Side-chain swaps in a minibinder against a gamma carbonic anhydrase family protein

An isoleucine, set among small and nonpolar loop residues, marked the site on this gamma carbonic anhydrase family protein where a 94-residue minibinder was modelled. All structures and outcomes were computed, and none was tested by experiment.

Target sequence: MIRSYQGKTPKIHPTAWGSEAAYVVGDVEIGEYSSVWPGTVIRGDTIKITLGNYVDIQDNCVLHADSDALYEDYVSLGHGVTSHAKHIKTNCLIGNGATLNDGVILGELSIVASGAVVLEK

Starting binder: DKEVYVLVVLLEDKKGEVEVRSQEFESFDEALKKAIKEAKKEKKKYKKMVIMVVVVYSERRLERLYEILDKGNVVFGEEVLSVDDVPVNEIELE

Modelled complex:
């Protein structure tokens, strides 16, 4: 589940839960009571990915980015979300199967429709 | 705790105004039946419609969901050209 990359090891809070079938690689931080579900890949290889508290990353998601990324508290990603988002602010819900392209910023309390393709403005 | 199935209907009318509807159900099957009925009833009235069933396992998460729905900041994403809008003869395949 947890893997180092180029001397960076994921920092996962003890209260967080991660499936053994998820891959969390490199420079990744995961806050309190967050969850990462089976089949999900979180890859902080050349950039840092930070998940806040109470973040829910459901099954088969892909989290990567071309710049440092922040998922604030209470963000939920539905099943099969592919995210290269830069910043997802507090209490967003991303519907199943959505694609968030590189550089996307979502304001607080946003809901992304299932299957949406969201581009940087 | 007992899970709650929240049917969420995301709507954009022909004027571009966003509407969010929701209803709680005790089972997925009941939520799905209502979703199908809503889709049949509403599909000609709206420019965009997305129906979601959100399963919530705690009161805290349910409260968080209602904060989202009350805000109504819906992201429908980019409009994708349908087969009807893109002539096949103008697209060169590899």

That isoleucine, target Ile111, initially met the binder's sheet, its second helix and the loop following that helix. Each variant was built on the running best and compared with it. All swaps were in the binder.

The first variant was R61M/L65A/F76A. In the second helix, Arg61 had hydrogen-bonded to target Ser76 and the Tyr54 backbone, and Leu65 had grazed target Leu93; loop residue Phe76 had brushed target Ala113 and Ala116. In the model, the swaps rendered the binder far less sticky. No reliable pose emerged, possibly because methionine cannot replace arginine's hydrogen bonds and both alanines removed nonpolar bulk.

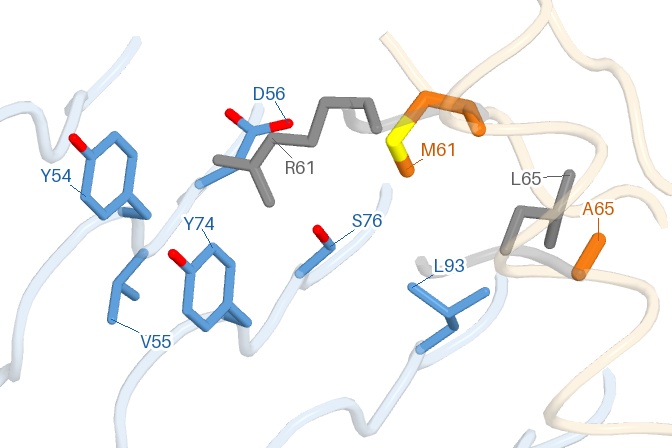
R61M/L65A near target Tyr54, Ser76 and Leu93, with old side chains gray, new ones orange and target residues blue. The close-ups each come from a single predicted structure, whose polar contacts are dashed; some don't hold up in repeat predictions, and the text doesn't count them.

V8I/R61L/L65A changed the same helix positions plus Val8, a first-strand residue skimming target Ile111. What it produced was much weaker predicted binding. Placement was again uncertain, casting suspicion on the shared changes at 61 and 65 without separating them.

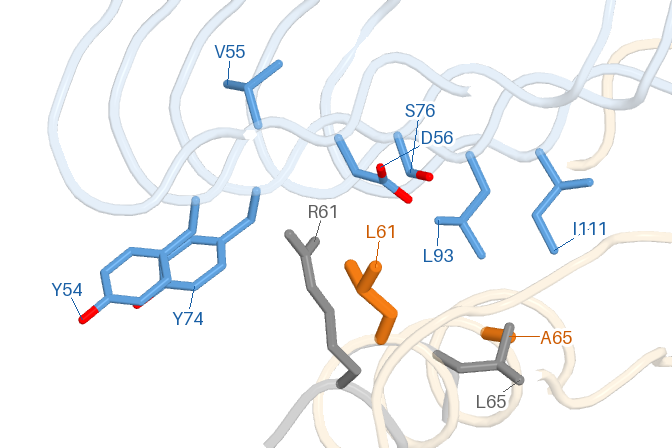
R61L/L65A near target Tyr54, Ser76, Leu93 and Ile111.

In R60A/F76Y/E78P, Arg60 had grazed target Tyr74, Phe76 had touched lightly, and loop residue Glu78 had paired backbones with target Val117 while resting on Leu119. The computed binding outlook was strongly negative. The complex was poorly defined; proline, lacking an amide hydrogen, may have disrupted the pairing.

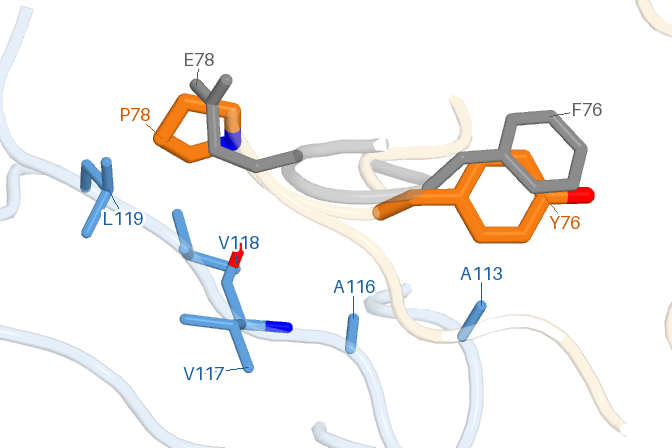
E78P/F76Y laid onto the earlier pose, near target Ala113, Val117 and Leu119.

L10G/N73D/F76W altered Phe76 again, along with Leu10, which lay against target Ile111 and Ala113, and Asn73, which bonded to target Ser110 and the Ile111 backbone. The binder became far less sticky in the prediction. No dependable pose remained. Glycine may have hollowed out the nonpolar face, although the new charge or bulky tryptophan could also have contributed.

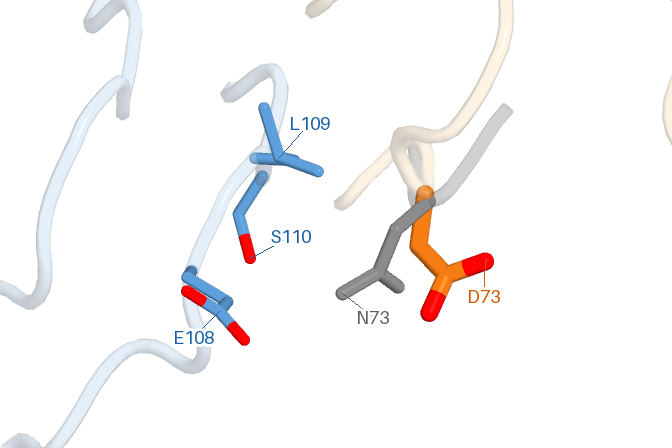
N73D beside target Glu108, Leu109 and Ser110.

R60L/G77L/E78Y replaced Arg60, Glu78 and Gly77, which had skimmed target residues 116 to 118. Much weaker modelled binding followed. Leu60 still grazed target Tyr74 and Leu77 packed against target Val117 and Val118, but Tyr78 lost the backbone pairing and the Leu119 contact. New contacts elsewhere apparently could not compensate.

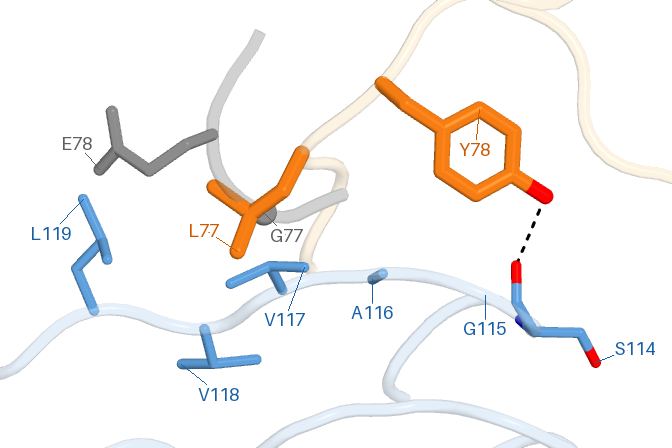
G77L/E78Y along target Ser114 to Leu119.

V80S/N89D changed a loop residue and a fourth-strand residue, neither in steady contact with the target. The predicted outlook was positive, and this became the running best. Ser80 remained unengaged, whereas Asp89 lay against target Asn96 and hydrogen-bonded to Ser114. Binder Glu90 and Glu92 gained backbone-mediated bonds to target Asn96 and Gln58, and binder Ile91 met target Gly95. The carboxylate, a good hydrogen-bond acceptor, plausibly secured this strand, though it was not tested alone.

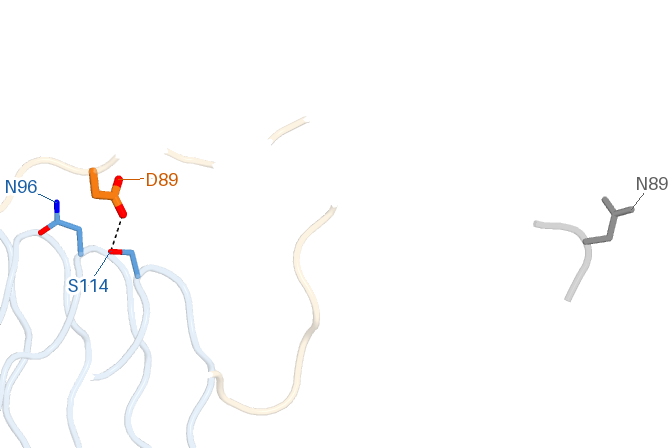
N89D near target Asn96 and Ser114, with the old binder laid onto the new pose.

L65F/E67Q/V74I involved Leu65, the helix residue Glu67, hydrogen-bonded to target Asn91, and the loop residue Val74, seated on target Ile111. These swaps left the modelled binder far less sticky. It found no convincing position, perhaps because phenylalanine crowded the helix or glutamine bonded less well.

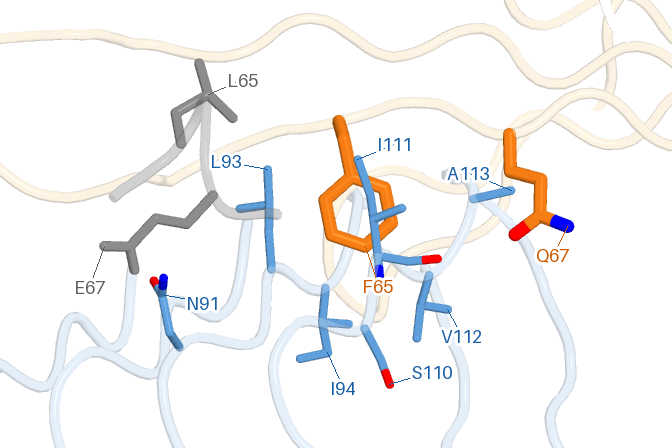
E67Q/L65F laid onto the earlier pose, near target Asn91, Leu93 and Ile111.

V50A/L65Q/V74A replaced three nonpolar residues that had touched target Ala113, Leu93 and Ile111, respectively. What resulted was far weaker computed binding. The pose was unreliable, consistent with smaller or polar side chains eroding a hydrophobic patch.

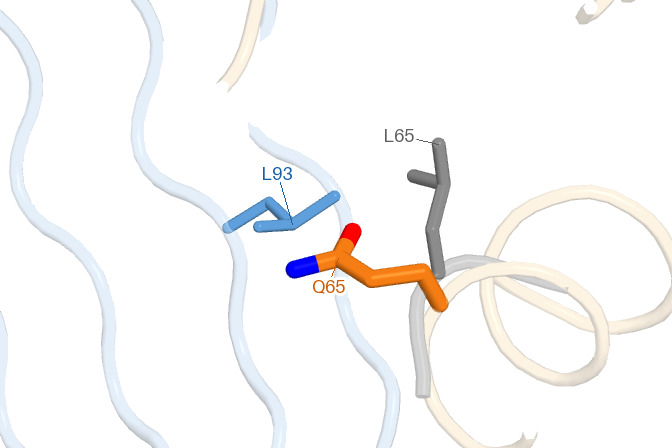
L65Q beside target Leu93.

A31E/K48R/E78S combined two positions without steady target contact, in the first helix and third strand, with Glu78, still against target Val117 and Leu119. The binding outlook was predicted to be positive, and all three swaps were carried forward. Ser78 kept the backbone pairing but lost Leu119, while Glu31 and Arg48 remained unengaged. The contacts did not explain the gain.

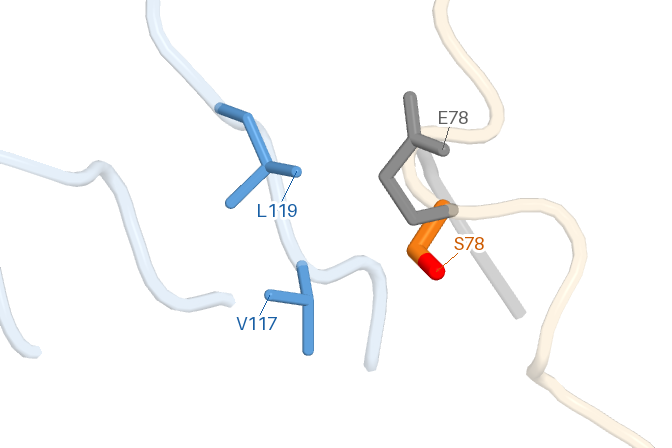
E78S beside target Val117 and Leu119.

In R61T/L65E/E92I, Arg61 by now only brushed target Tyr54, Tyr74 and Ser76, Leu65 grazed target Leu93, and Glu92 had its backbone-mediated bond to target Gln58. The model rendered this binder far less sticky. Ile92 kept that bond and Glu65 still grazed target Leu93, but Thr61 lost contact. Binder Arg64 released target Asn91 and binder Met52 left target Ile111, suggesting that a shortened side chain or a charge near nonpolar surface had unsettled the helix.

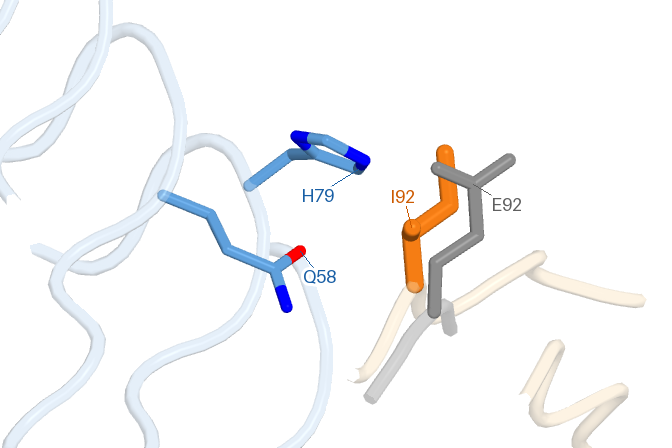
E92I near target Gln58 and His79.

E67R/F76S/I91S changed Glu67, bonded to target Asn91; Phe76, now packed against target Ala113; and Ile91, lying on target Gly95 and Asn96. It produced much weaker predicted binding. No trustworthy pose was found, as might follow from reversing a charge while stripping two hydrophobic contacts.

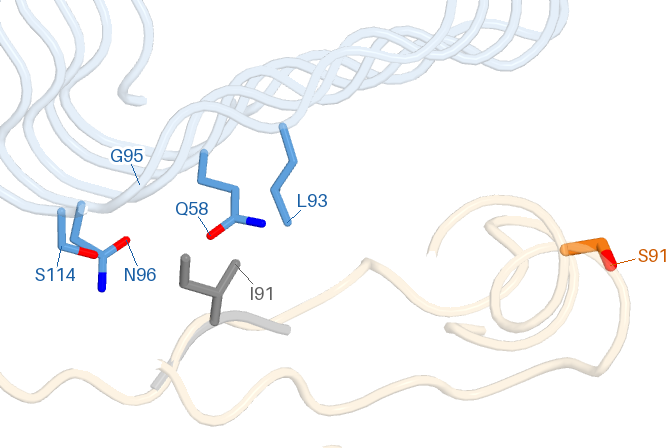
I91S laid onto the earlier pose, near target Gly95, Asn96 and Ser114.

V74F/L81D replaced Val74, on target Ile111, and loop residue Leu81, which skimmed target Gly115 and Val117. The modelled outlook was strongly negative. Asp81 made no steady contact. Phe74 still met Ile111, but binder Leu10 no longer did, and binder Arg64 and Glu67 lost their bonds to target Asn91. The ring may have wedged its neighbours away.

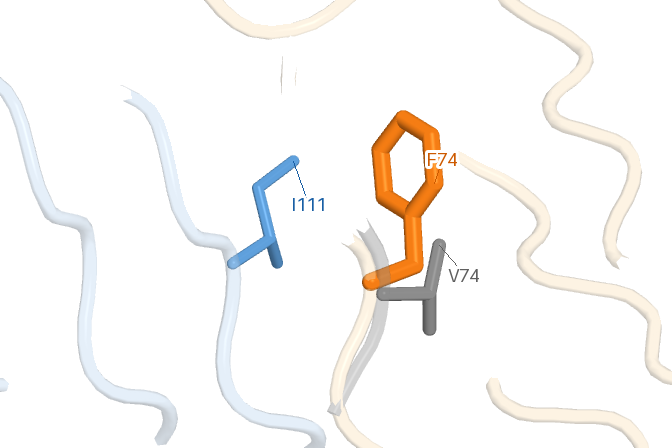
V74F against target Ile111.

In V75A/L93E, Val75 had paired backbones with target Ile111 and Ala113 and packed against Val112 and Val118; the binder's Leu93 had grazed target Ser76 and Leu93. Predicted stickiness fell steeply. The pose was uncertain. Alanine can still pair backbones, so lost packing or the added charge seemed the likelier cause.

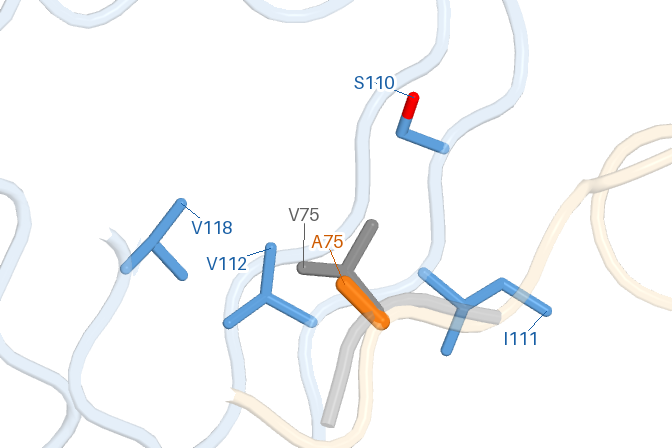
V75A among target Ser110, Ile111, Val112 and Val118.

A39H/N73S/E92L changed the unengaged first-helix residue Ala39, Asn73 at target Ser110 and Ile111, and Glu92 at target Gln58. What it produced was essentially unaltered predicted binding, and it was not adopted. His39 stayed unengaged and Leu92 kept the Gln58 bond. Ser73 lost Ser110 but paired backbones with target Leu109 and Ile111, suggesting that the main chain mattered most at both interface positions.

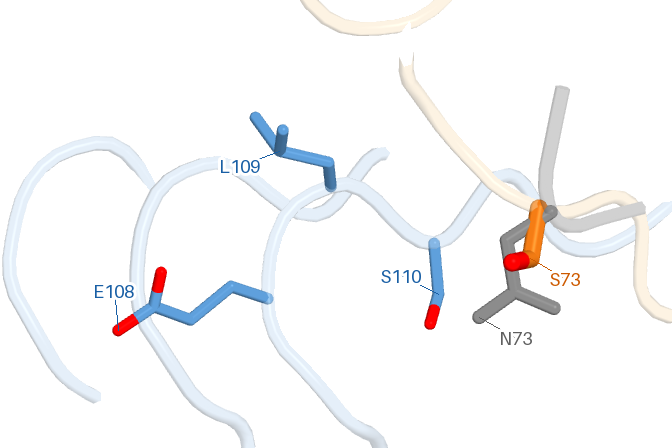
N73S beside target Glu108, Leu109 and Ser110.

V74I/S78R/L81E revisited Val74 on target Ile111, Ser78 paired with target Val117, and the lightly touching Leu81. The computed outlook was positive, making this the running best. Ile74 stayed on Ile111 and Glu81 made no steady contact. Arg78 kept the pairing and added packing against target Val117 and Leu119, probably through its long aliphatic stem. No swap was isolated, but isoleucine at 74 was evidently tolerable, despite the earlier result with L65F/E67Q/V74I.

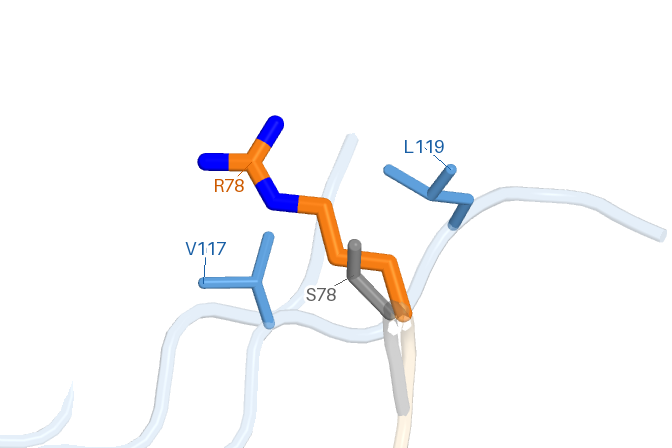
S78R beside target Val117 and Leu119.

R64N/D70E/I74F replaced Arg64, which packed against and bonded to target Tyr74 and Asn91, the unengaged Asp70, and Ile74 on target Ile111. In the model, the binder became far less sticky. Asn64 retained only packing on Tyr74, Glu70 stayed unengaged, and Phe74 met Ile111 while binder Leu10 lost target Ala113. Shorter reach at 64 and crowding at 74 were both plausible causes.

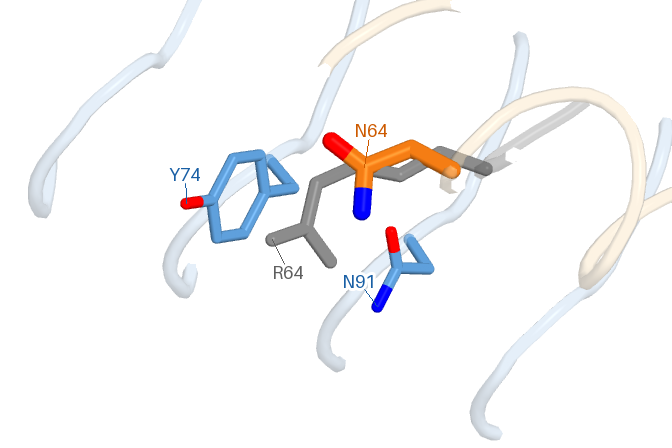
R64N near target Tyr74 and Asn91.

R61A/I74F/R78E changed Arg61, again bonded to target Ser76, Ile74 on target Ile111, and Arg78 on target Val117 and Leu119. Far weaker predicted binding resulted. Ala61 lost contact, and Glu78 kept the pairing and Leu119 but no longer packed against Val117. Phe74 remained on Ile111, yet binder Leu10 lost target Ala113 and both bonds to target Asn91 disappeared, again suggesting that the ring displaced its neighbours.

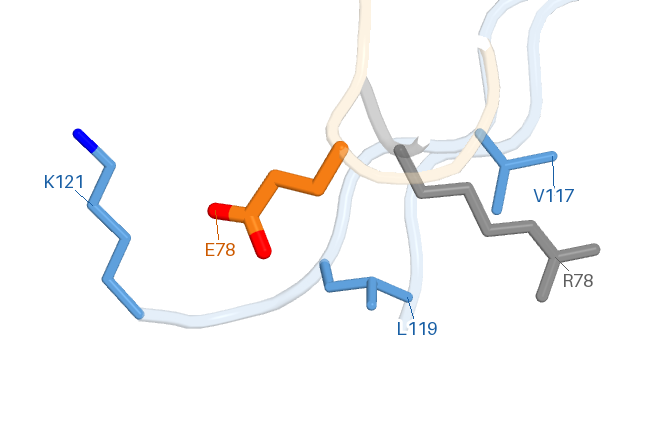
R78E near target Val117, Leu119 and Lys121.

The best design overall carried A31E/K48R/V74I/E78R/V80S/L81E/N89D relative to the start. Its predicted binding was far better, with a confidently modelled interface.

Final binder: DKEVYVLVVLLEDKKGEVEVRSQEFESFDEELKKAIKEAKKEKKKYKRMVIMVVVVYSERRLERLYEILDKGNIVFGRESESVDDVPVDEIELE

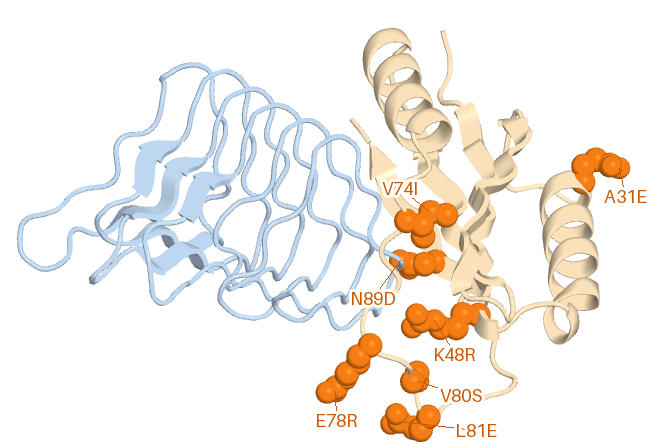
The final complex, with the target pale blue, the binder pale orange and side chains differing from the start as orange spheres.

The predictions favored a closely fitted nonpolar face over target Ile111 and Ala113, supplied by binder Leu10, Val50, Met52, Ile68 and Phe76, with valine or isoleucine at 74. Alongside it, binder positions 73, 75 and 78 paired backbones with target Ile111, Ala113 and Val117. Position 73 tolerated asparagine or serine, the better designs kept valine at 75, and arginine at 78 added packing on target Leu119.

Around this centre, they favored long polar side chains on the binder's helix: Arg61 for target Ser76, Arg64 for target Tyr74 and Asn91, and Glu67 for Asn91. On the fourth strand, the best design used Asp89 to bond to target Asn96 and Ser114 and Ile91 to cover target Gly95, with Glu92 reaching target Gln58 and His79 and the nearby Glu94 resting on target Trp37.

They disfavored phenylalanine at binder position 74, proline or tyrosine at 78, smaller side chains on the nonpolar face, and any tested replacement of Arg61, Leu65 or Phe76, however light the original contact. Because swaps always came in groups, these preferences remained inferences.